Designing a Minibinder Against a DUF5318 Domain-Containing Protein

The target, a DUF5318 domain-containing protein from Actinomycetota: MPYHPGLASEDAEAGFGEVDYRLQRRRLLRDIERGIVNRDEACEIHPELLRVARNAAPHMGGSCPLCNEDELRLVAYVFGPRLGPGGKCVVSDHELQRIGRRQGHFVSYEVEVCTKCRWNYLLRRYPLH

The starting binder, 63 residues long: RRIKKAKKIAEKIYEKNGGNAEEDFDEALEEFQKEMSELEKVSNSEIVEFIVLLFYYFSKKKK

Structure prediction before any mutation:
Amino acid sequence: MPYHPGLASEDAEAGFGEVDYRLQRRRLLRDIERGIVNRDEACEIHPELLRVARNAAPHMGGSCPLCNEDELRLVAYVFGPRLGPGGKCVVSDHELQRIGRRQGHFVSYEVEVCTKCRWNYLLRRYPLH
Amino acid sequence: RRIKKAKKIAEKIYEKNGGNAEEDFDEALEEFQKEMSELEKVSNSEIVEFIVLLFYYFSKKKK
């Protein structure tokens, strides 16, 4: 099997305060394809996450891994000082960059959402600094 | 079933932390994962649900 450890090597740079879920995502999708994990379970979504994905979040490019529609959206939840007691839902890369320039420790959680089939997955957790 | 338990655990953690996720979110998430992972693992979808529940719960609550 032509396993390429370069994928793990590239993820090594993400290990400094960053968690990248791409390998887990790949395994989950494989398990769904094989019937080990129920597809409906992967499409359970909080109504408010779906609402913000549909109404405000930008397309992230690429197709949904379950339904193959070009409907993936990117929603970020950022936590840290000045953002309010529950953090901030950020759907603009510009605002995310603005937050990253402020004094304090900020952590971003990036979630992809398919607005067609409701696939949703936490892609990355990373500090903004 | 786990969703209802997840909501209960999230509410407990929110109250324990005095309603201040800004400084202690990573600690709160670790505590959530520990309480949910009686089976040793918390799924990606459960982490998403915790994040969204805490955000939505905190942003709607008043003192």
């Amino acid at each position: 099997m032509p396993y390429h450890p370069g994928l793990a090597s590239e993820d090594a740079e993400a290990g400094f305060g960053e968690v990248d879920y791409r390998l887990q995502r790949r395994r989950l999708l494989r398990d769904i394809e094989r019937g080990i994990v129920n597809r409906d379970e992967a499409c359970e979504i909080h109504p408010e996450l779906l609402r913000v994905a549909r109404n405000a979040a930008p397309h992230m490019g690429g197709s949904c891994p379950l339904c193959n529609e070009d409907e993936l959206r990117l929603v970020a939840y950022v936590f840290g000082p000045r953002l309010g007691p529950g953090g901030k839902c950020v759907v603009s890369d510009h605002e995310l960059q603005r937050i990253g320039r402020r004094q304090g420790h900020f952590v971003s959680y990036e979630v992809e959402v398919c607005t067609k089939c409701r696939w949703n997955y936490l892609l990355r957790r990373y500090p903004l600094h | 079933r786990r969703i209802k338990k997840a909501k209960k655990i999230a509410e407990k953690i929110y109250e324990k932390n005095g309603g201040n996720a800004e400084e202690d979110f990573d600690e709160a998430l670790e505590e959530f994962q520990k309480e949910m992972s009686e089976l040793e693992k918390v799924s990606n979808s459960e982490i998403v649900e915790f994040i969204v529940l805490l955000f939505y719960y905190f942003s709607k609550k008043k003192k």

The site centres on target strands carrying Tyr77, Phe79, Tyr109, Val111 and Leu122. Around them lie the Pro85–Gly87 loop, Arg125, and a patch containing Glu44, His46 and Glu48. The binder meets this surface mainly with its third helix, supported by its second. All structures and binding changes here are computed predictions, not experimental observations. Each trial mutates the best design so far, called the template.

1. F55N replaces a third-helix ring that rests against target Tyr77, Gly87, Lys88 and Cys89. Our calculations indicate that it favors complex formation, and it enters the template. Asn55 keeps the Tyr77 contact and hydrogen-bonds to the backbone of target Gly86 and Gly87, while binder Tyr56 gains contact with target His46. Glycine leaves the backbone accessible, so this loop probably suits a polar partner.

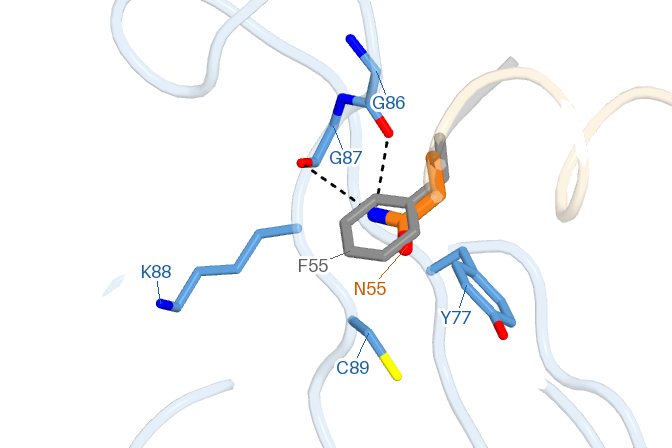
F55N beside target Tyr77 and Gly86–Cys89, with the old side chain gray, the new one orange and target residues blue. The close-ups each come from a single predicted structure, whose polar contacts are dashed; some don't hold up in repeat predictions, and the text doesn't count them.

2. D26S+I51V+F58Y alters binder Asp26, salt-bridged to target Arg125; Ile51, against target Tyr77, Phe79 and Tyr109; and Phe58, against target Pro85 and Gly86. With these in place, the modelled binder appears to match the template, which is retained. Val51 and Tyr58 keep the same partners, while Ser26 loses the bridge. That bridge may be dispensable, though opposing effects could cancel.

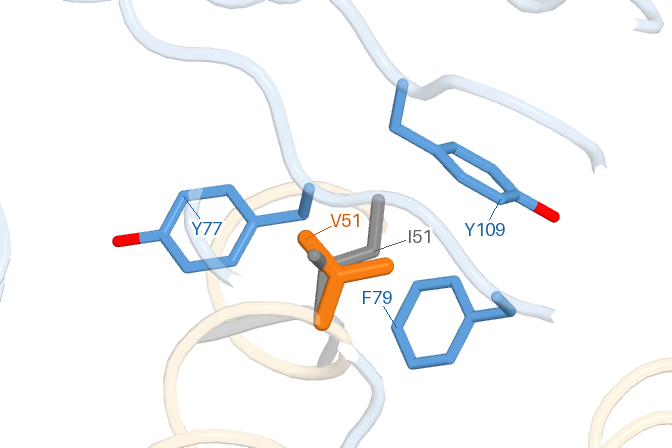
I51V with target Tyr77, Phe79 and Tyr109.

3. I3K changes a first-helix residue that has no lasting target contact. For predicted binding, it is inconsequential and is not kept. Lys3 forms a salt bridge with target Glu44, but the cost of drawing both charges away from water may offset their attraction.

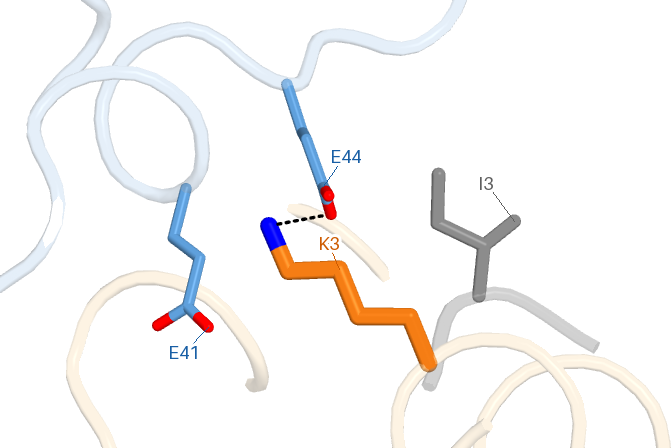
I3K near target Glu41 and Glu44, with the old binder superimposed on the new pose.

4. D26E lengthens the second-helix acid that pairs with target Arg125. Per the model, it probably does not alter affinity, and Asp26 stays. Glu26 makes the same bridge, so the extra reach seems to add nothing here.

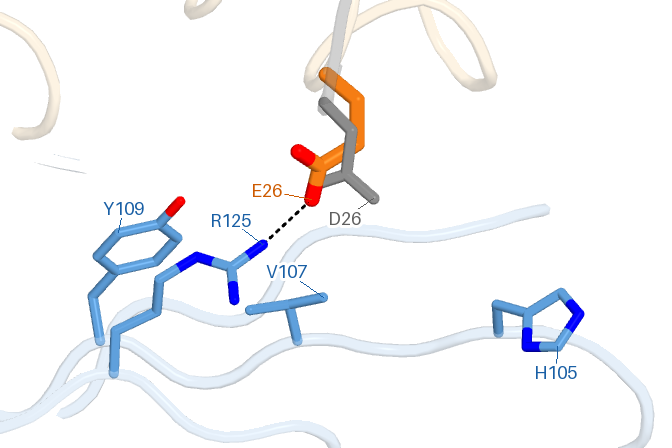
D26E with target His105, Val107, Tyr109 and Arg125.

5. Y56I removes a third-helix ring lying against target His46 and Glu48. Our calculations indicate that it is neutral toward complex formation, so the template stands. Ile56 touches both residues, although binder Leu53 loses contact with His46. An aromatic ring appears unnecessary at this position.

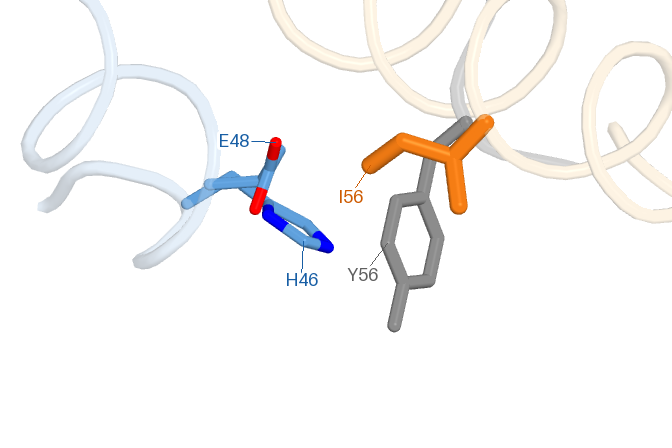
Y56I with target His46 and Glu48.

6. N44L replaces a residue early in the third helix that touches target Tyr121 and Leu122 and hydrogen-bonds to the Leu122 backbone. With it in place, the binder is predicted to underperform the template, and Asn44 stays. The mutant's placement is too uncertain for its contacts to be read. Leucine is similar in size, but its side chain cannot form hydrogen bonds, so a lost backbone anchor is the likely cause.

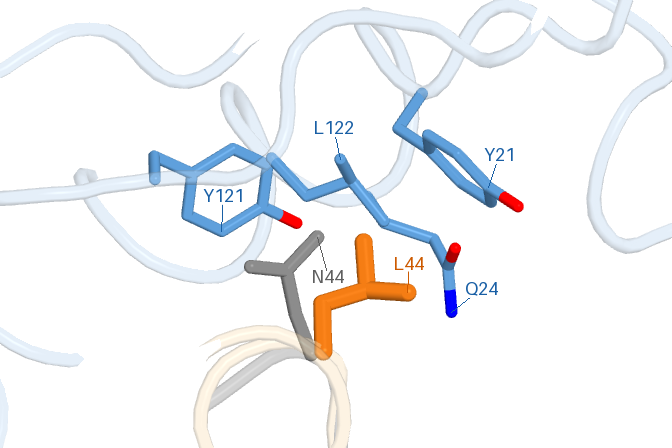
N44L with target Tyr21, Gln24, Tyr121 and Leu122.

7. E49S shortens a third-helix residue that only grazes target His46. For computed binding, it makes no real difference and is set aside. Ser49 has no stable partner, while binder Tyr14 gains contact with target Pro85. The glutamate probably contributes little.

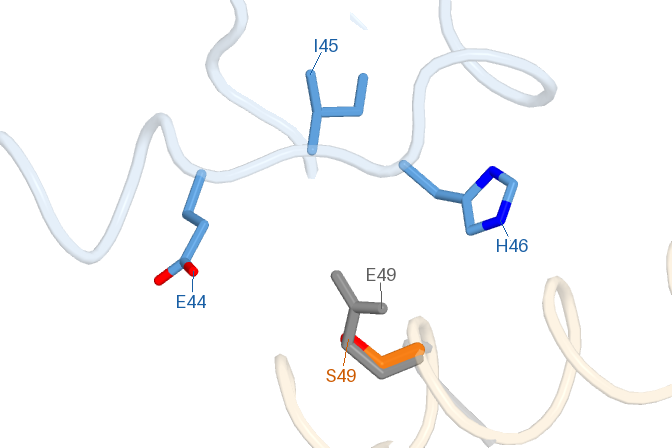
E49S with target Glu44, Ile45 and His46.

8. Y56M puts a flexible chain where the binder's tyrosine meets target His46 and Glu48. Per the model, affinity probably stays the same, and the template is unchanged. Met56 keeps both contacts, and binder Arg1 now touches target Glu44. As with isoleucine, general nonpolar bulk seems sufficient.

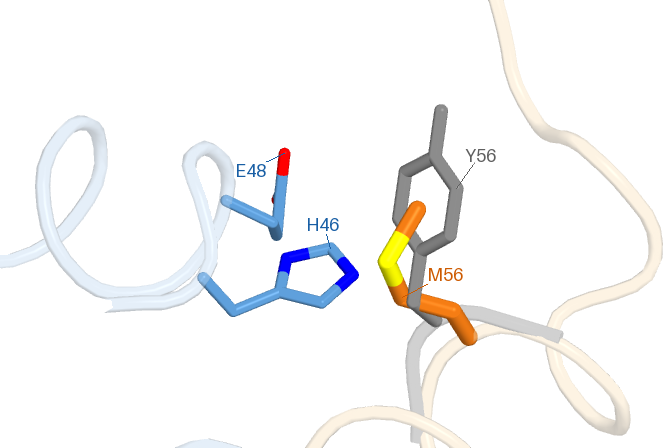
Y56M with target His46 and Glu48.

9. E23V changes a residue in the loop before the second helix that has no persistent target contact. Our calculations indicate that it favors complex formation, and it joins F55N in the template. Val23 also lacks a steady partner in this prediction, and binder Glu22 stops packing against target Gly84. These contacts do not explain the gain; altered loop shape or charge is one possibility.

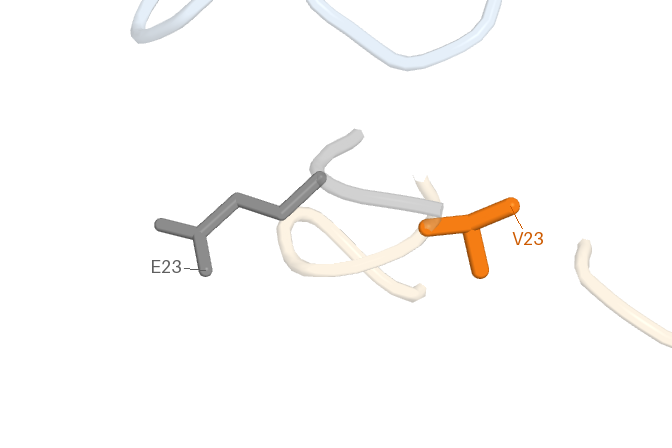
E23V, with the old binder superimposed on the new pose and no target residue near enough to draw.

10. F25L+Y56F+F58Y changes the binder's second-helix Phe25, against target Phe79 and Tyr109, along with Tyr56, against target His46 and Glu48, and Phe58, against target Pro85 and Gly86. With these in place, the modelled binder appears to underperform the template, and the set is dropped. All three keep their partners, and binder Leu29 gains contact with Tyr109. Since position 56 is tolerant and F58Y belongs to an earlier neutral set, suspicion falls on the lost ring at 25, but no variant isolates it.

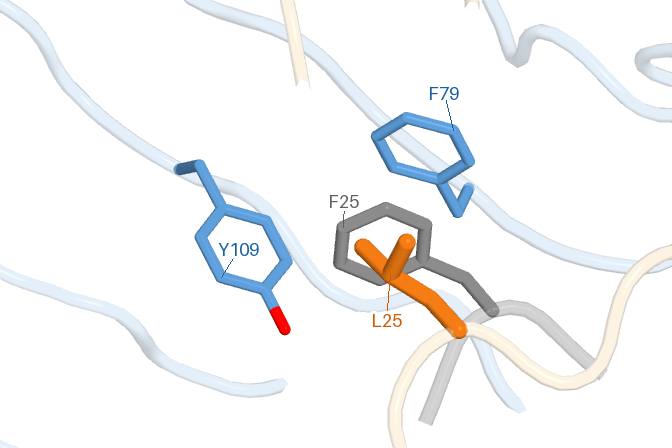
F25L with target Phe79 and Tyr109.

11. I47M replaces a branched third-helix residue seated on target Leu122. For predicted binding, it is harmful, so Ile47 stays. Met47 still touches Leu122, and binder Leu54 gains contact with target Pro85, so the contacts alone do not explain the loss. Methionine may fit less snugly or give up more freedom on binding.

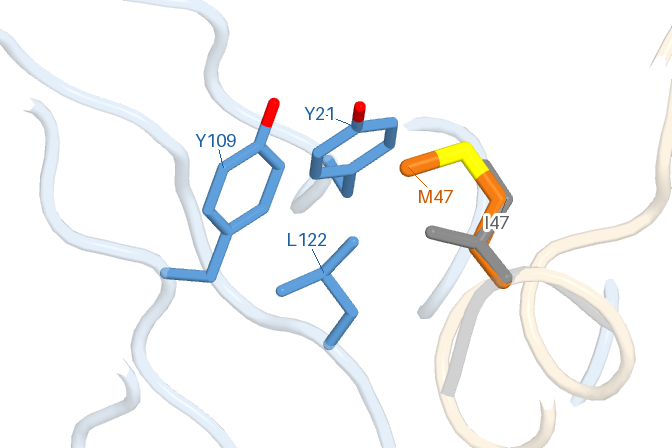
I47M with target Tyr21, Tyr109 and Leu122.

12. G18K+D26E+L54M changes binder Gly18, a loop residue without a steady partner; Asp26, which in this template bonds with target Tyr109 and Arg125; and Leu54, which brushes target Gly86. Per the model, the combination probably boosts affinity greatly, and all three enter the template. Glu26 keeps the hydrogen bond and salt bridge and adds packing against Tyr109. Lys18 makes no lasting contact, Met54 still only brushes Gly86, and binder Asn55 loses its bond to target Gly87. The added packing may help, but D26E alone is neutral in trial 4, so no single mutation can take the credit.

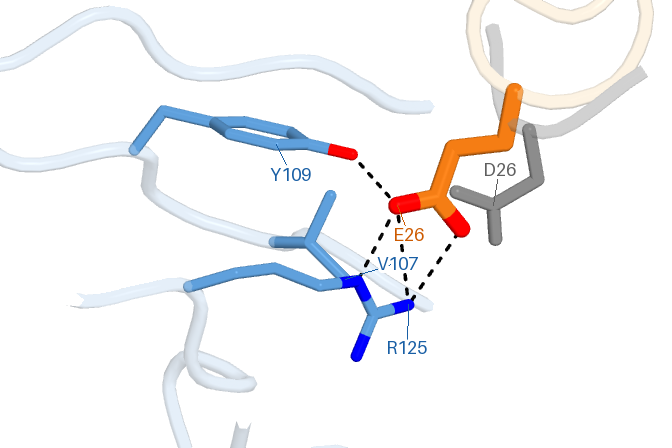
D26E with target Val107, Tyr109 and Arg125.

13. I3K+N17Y+S43T alters binder Ile3, now just reaching target Glu44, plus first-helix Asn17 and loop residue Ser43, neither steadily touching the target. With these in place, the binder is predicted to match the template, and none is kept. Lys3 bridges to Glu44, while Tyr17 and Thr43 find no partner, which probably limits their influence.

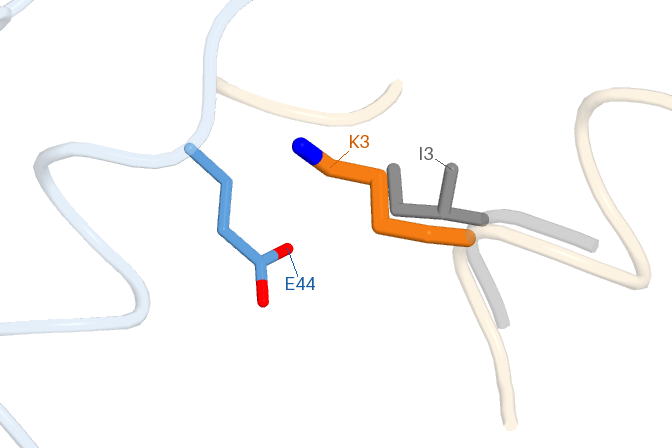
I3K with target Glu44.

14. I3K now comes alone, replacing the isoleucine that skims target Glu44. For computed binding, it is again inconsequential, and the template stands. The salt bridge forms, and binder Asn55 regains its bond to the target Gly87 backbone. Neither interaction appears decisive.

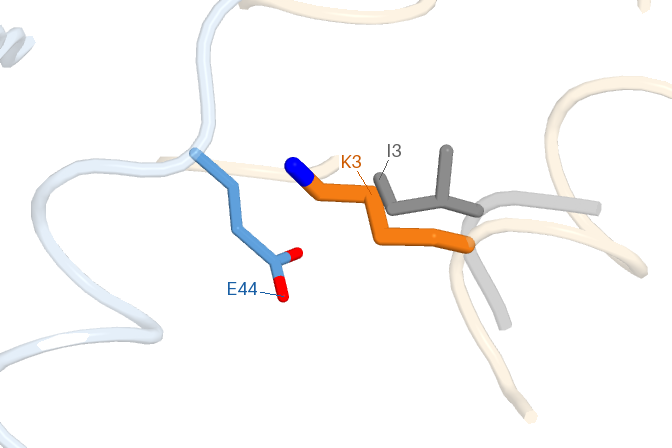
I3K beside target Glu44.

15. N55H replaces the binder asparagine that touches target Tyr77 and hydrogen-bonds to the Gly86 backbone. Per the model, it probably leaves affinity unchanged, so Asn55 stays. His55 preserves both interactions and adds packing against target Lys88 and Cys89. Phenylalanine also touches those residues, which suggests that the backbone bond matters more than the extra packing.

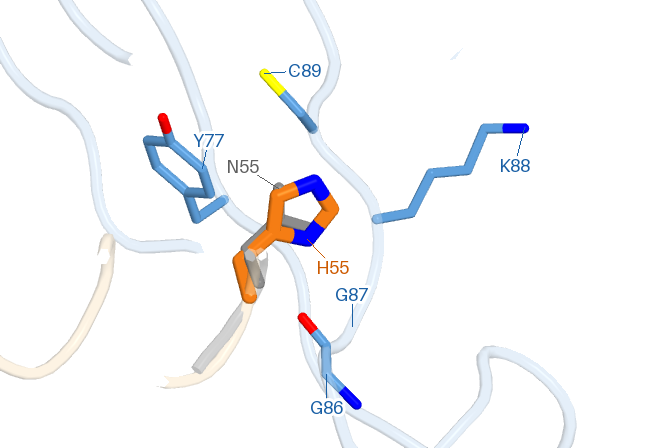
N55H with target Tyr77 and Gly86–Cys89.

16. L53V shortens a third-helix residue resting on target His46. Our calculations indicate no real effect on complex formation, and it is not adopted. Val53 scarcely reaches His46, so close packing from this position seems optional.

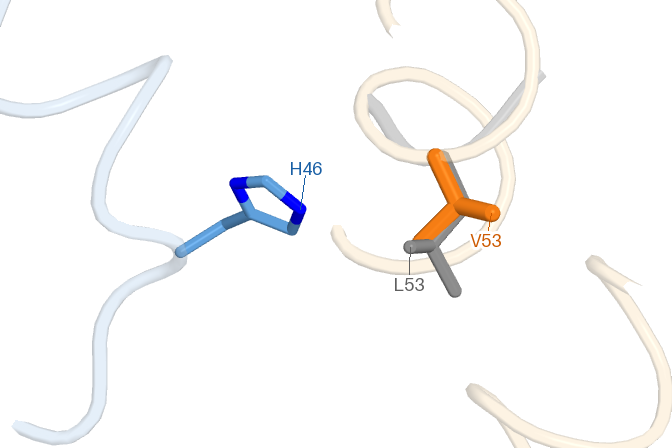
L53V with target His46.

17. F58L removes the ring late in the third helix that covers target Pro85 and Gly86. With it in place, the modelled binder appears to fall short of the template, and Phe58 stays. Leu58 touches the same residues, but a flat aromatic face probably fits better against proline and the neighboring backbone.

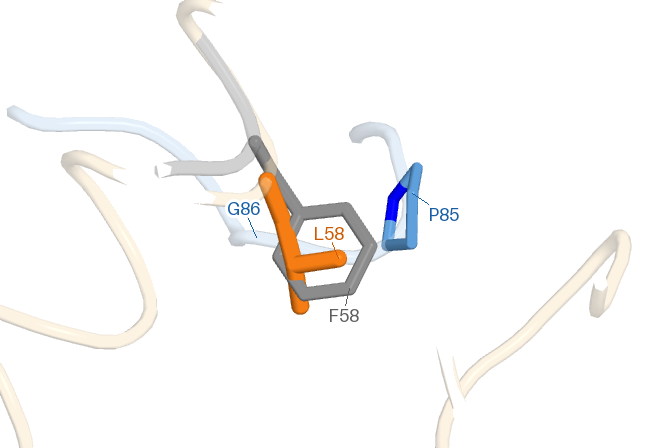
F58L with target Pro85 and Gly86.

The best design comes from trial 12 and carries G18K+E23V+D26E+L54M+F55N. It is predicted to bind far better than the starting binder. Its interface is modelled with confidence, and in it binder Val23 rests against target Pro85.

Its sequence: RRIKKAKKIAEKIYEKNKGNAEVDFEEALEEFQKEMSELEKVSNSEIVEFIVLMNYYFSKKKK

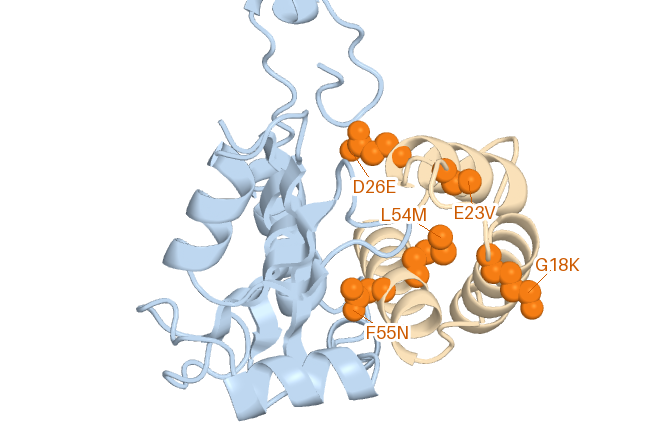
The final complex, with the target pale blue, the binder pale orange and side chains that differ from the start as orange spheres.

The predictions favor a binder that lays a hydrophobic face across the target's strands. Binder Phe25 and Ile51 meet the target's aromatic cluster, Ile47 and Val48 cover target Leu122, and Val52 reaches target His46, Leu49 and Tyr77. Shape seems to matter: isoleucine is preferred to methionine at 47, and phenylalanine to leucine at 58 and, less certainly, at 25.

They also favor polar side chains where the target offers its backbone: asparagine at binder position 44 for target Leu122, and asparagine or histidine at 55 for target Gly86. Purely nonpolar residues are best avoided at both. Valine is preferred to glutamate at binder position 23. Glu26, facing target Tyr109 and Arg125, is favored together with binder Lys18 and Met54, though their separate shares are unknown.

The edge near target Glu44, His46 and Glu48 appears more permissive. Binder positions 3, 49, 53 and 56 accept the single substitutions tried, and adding a salt bridge to Glu44 brings no predicted gain.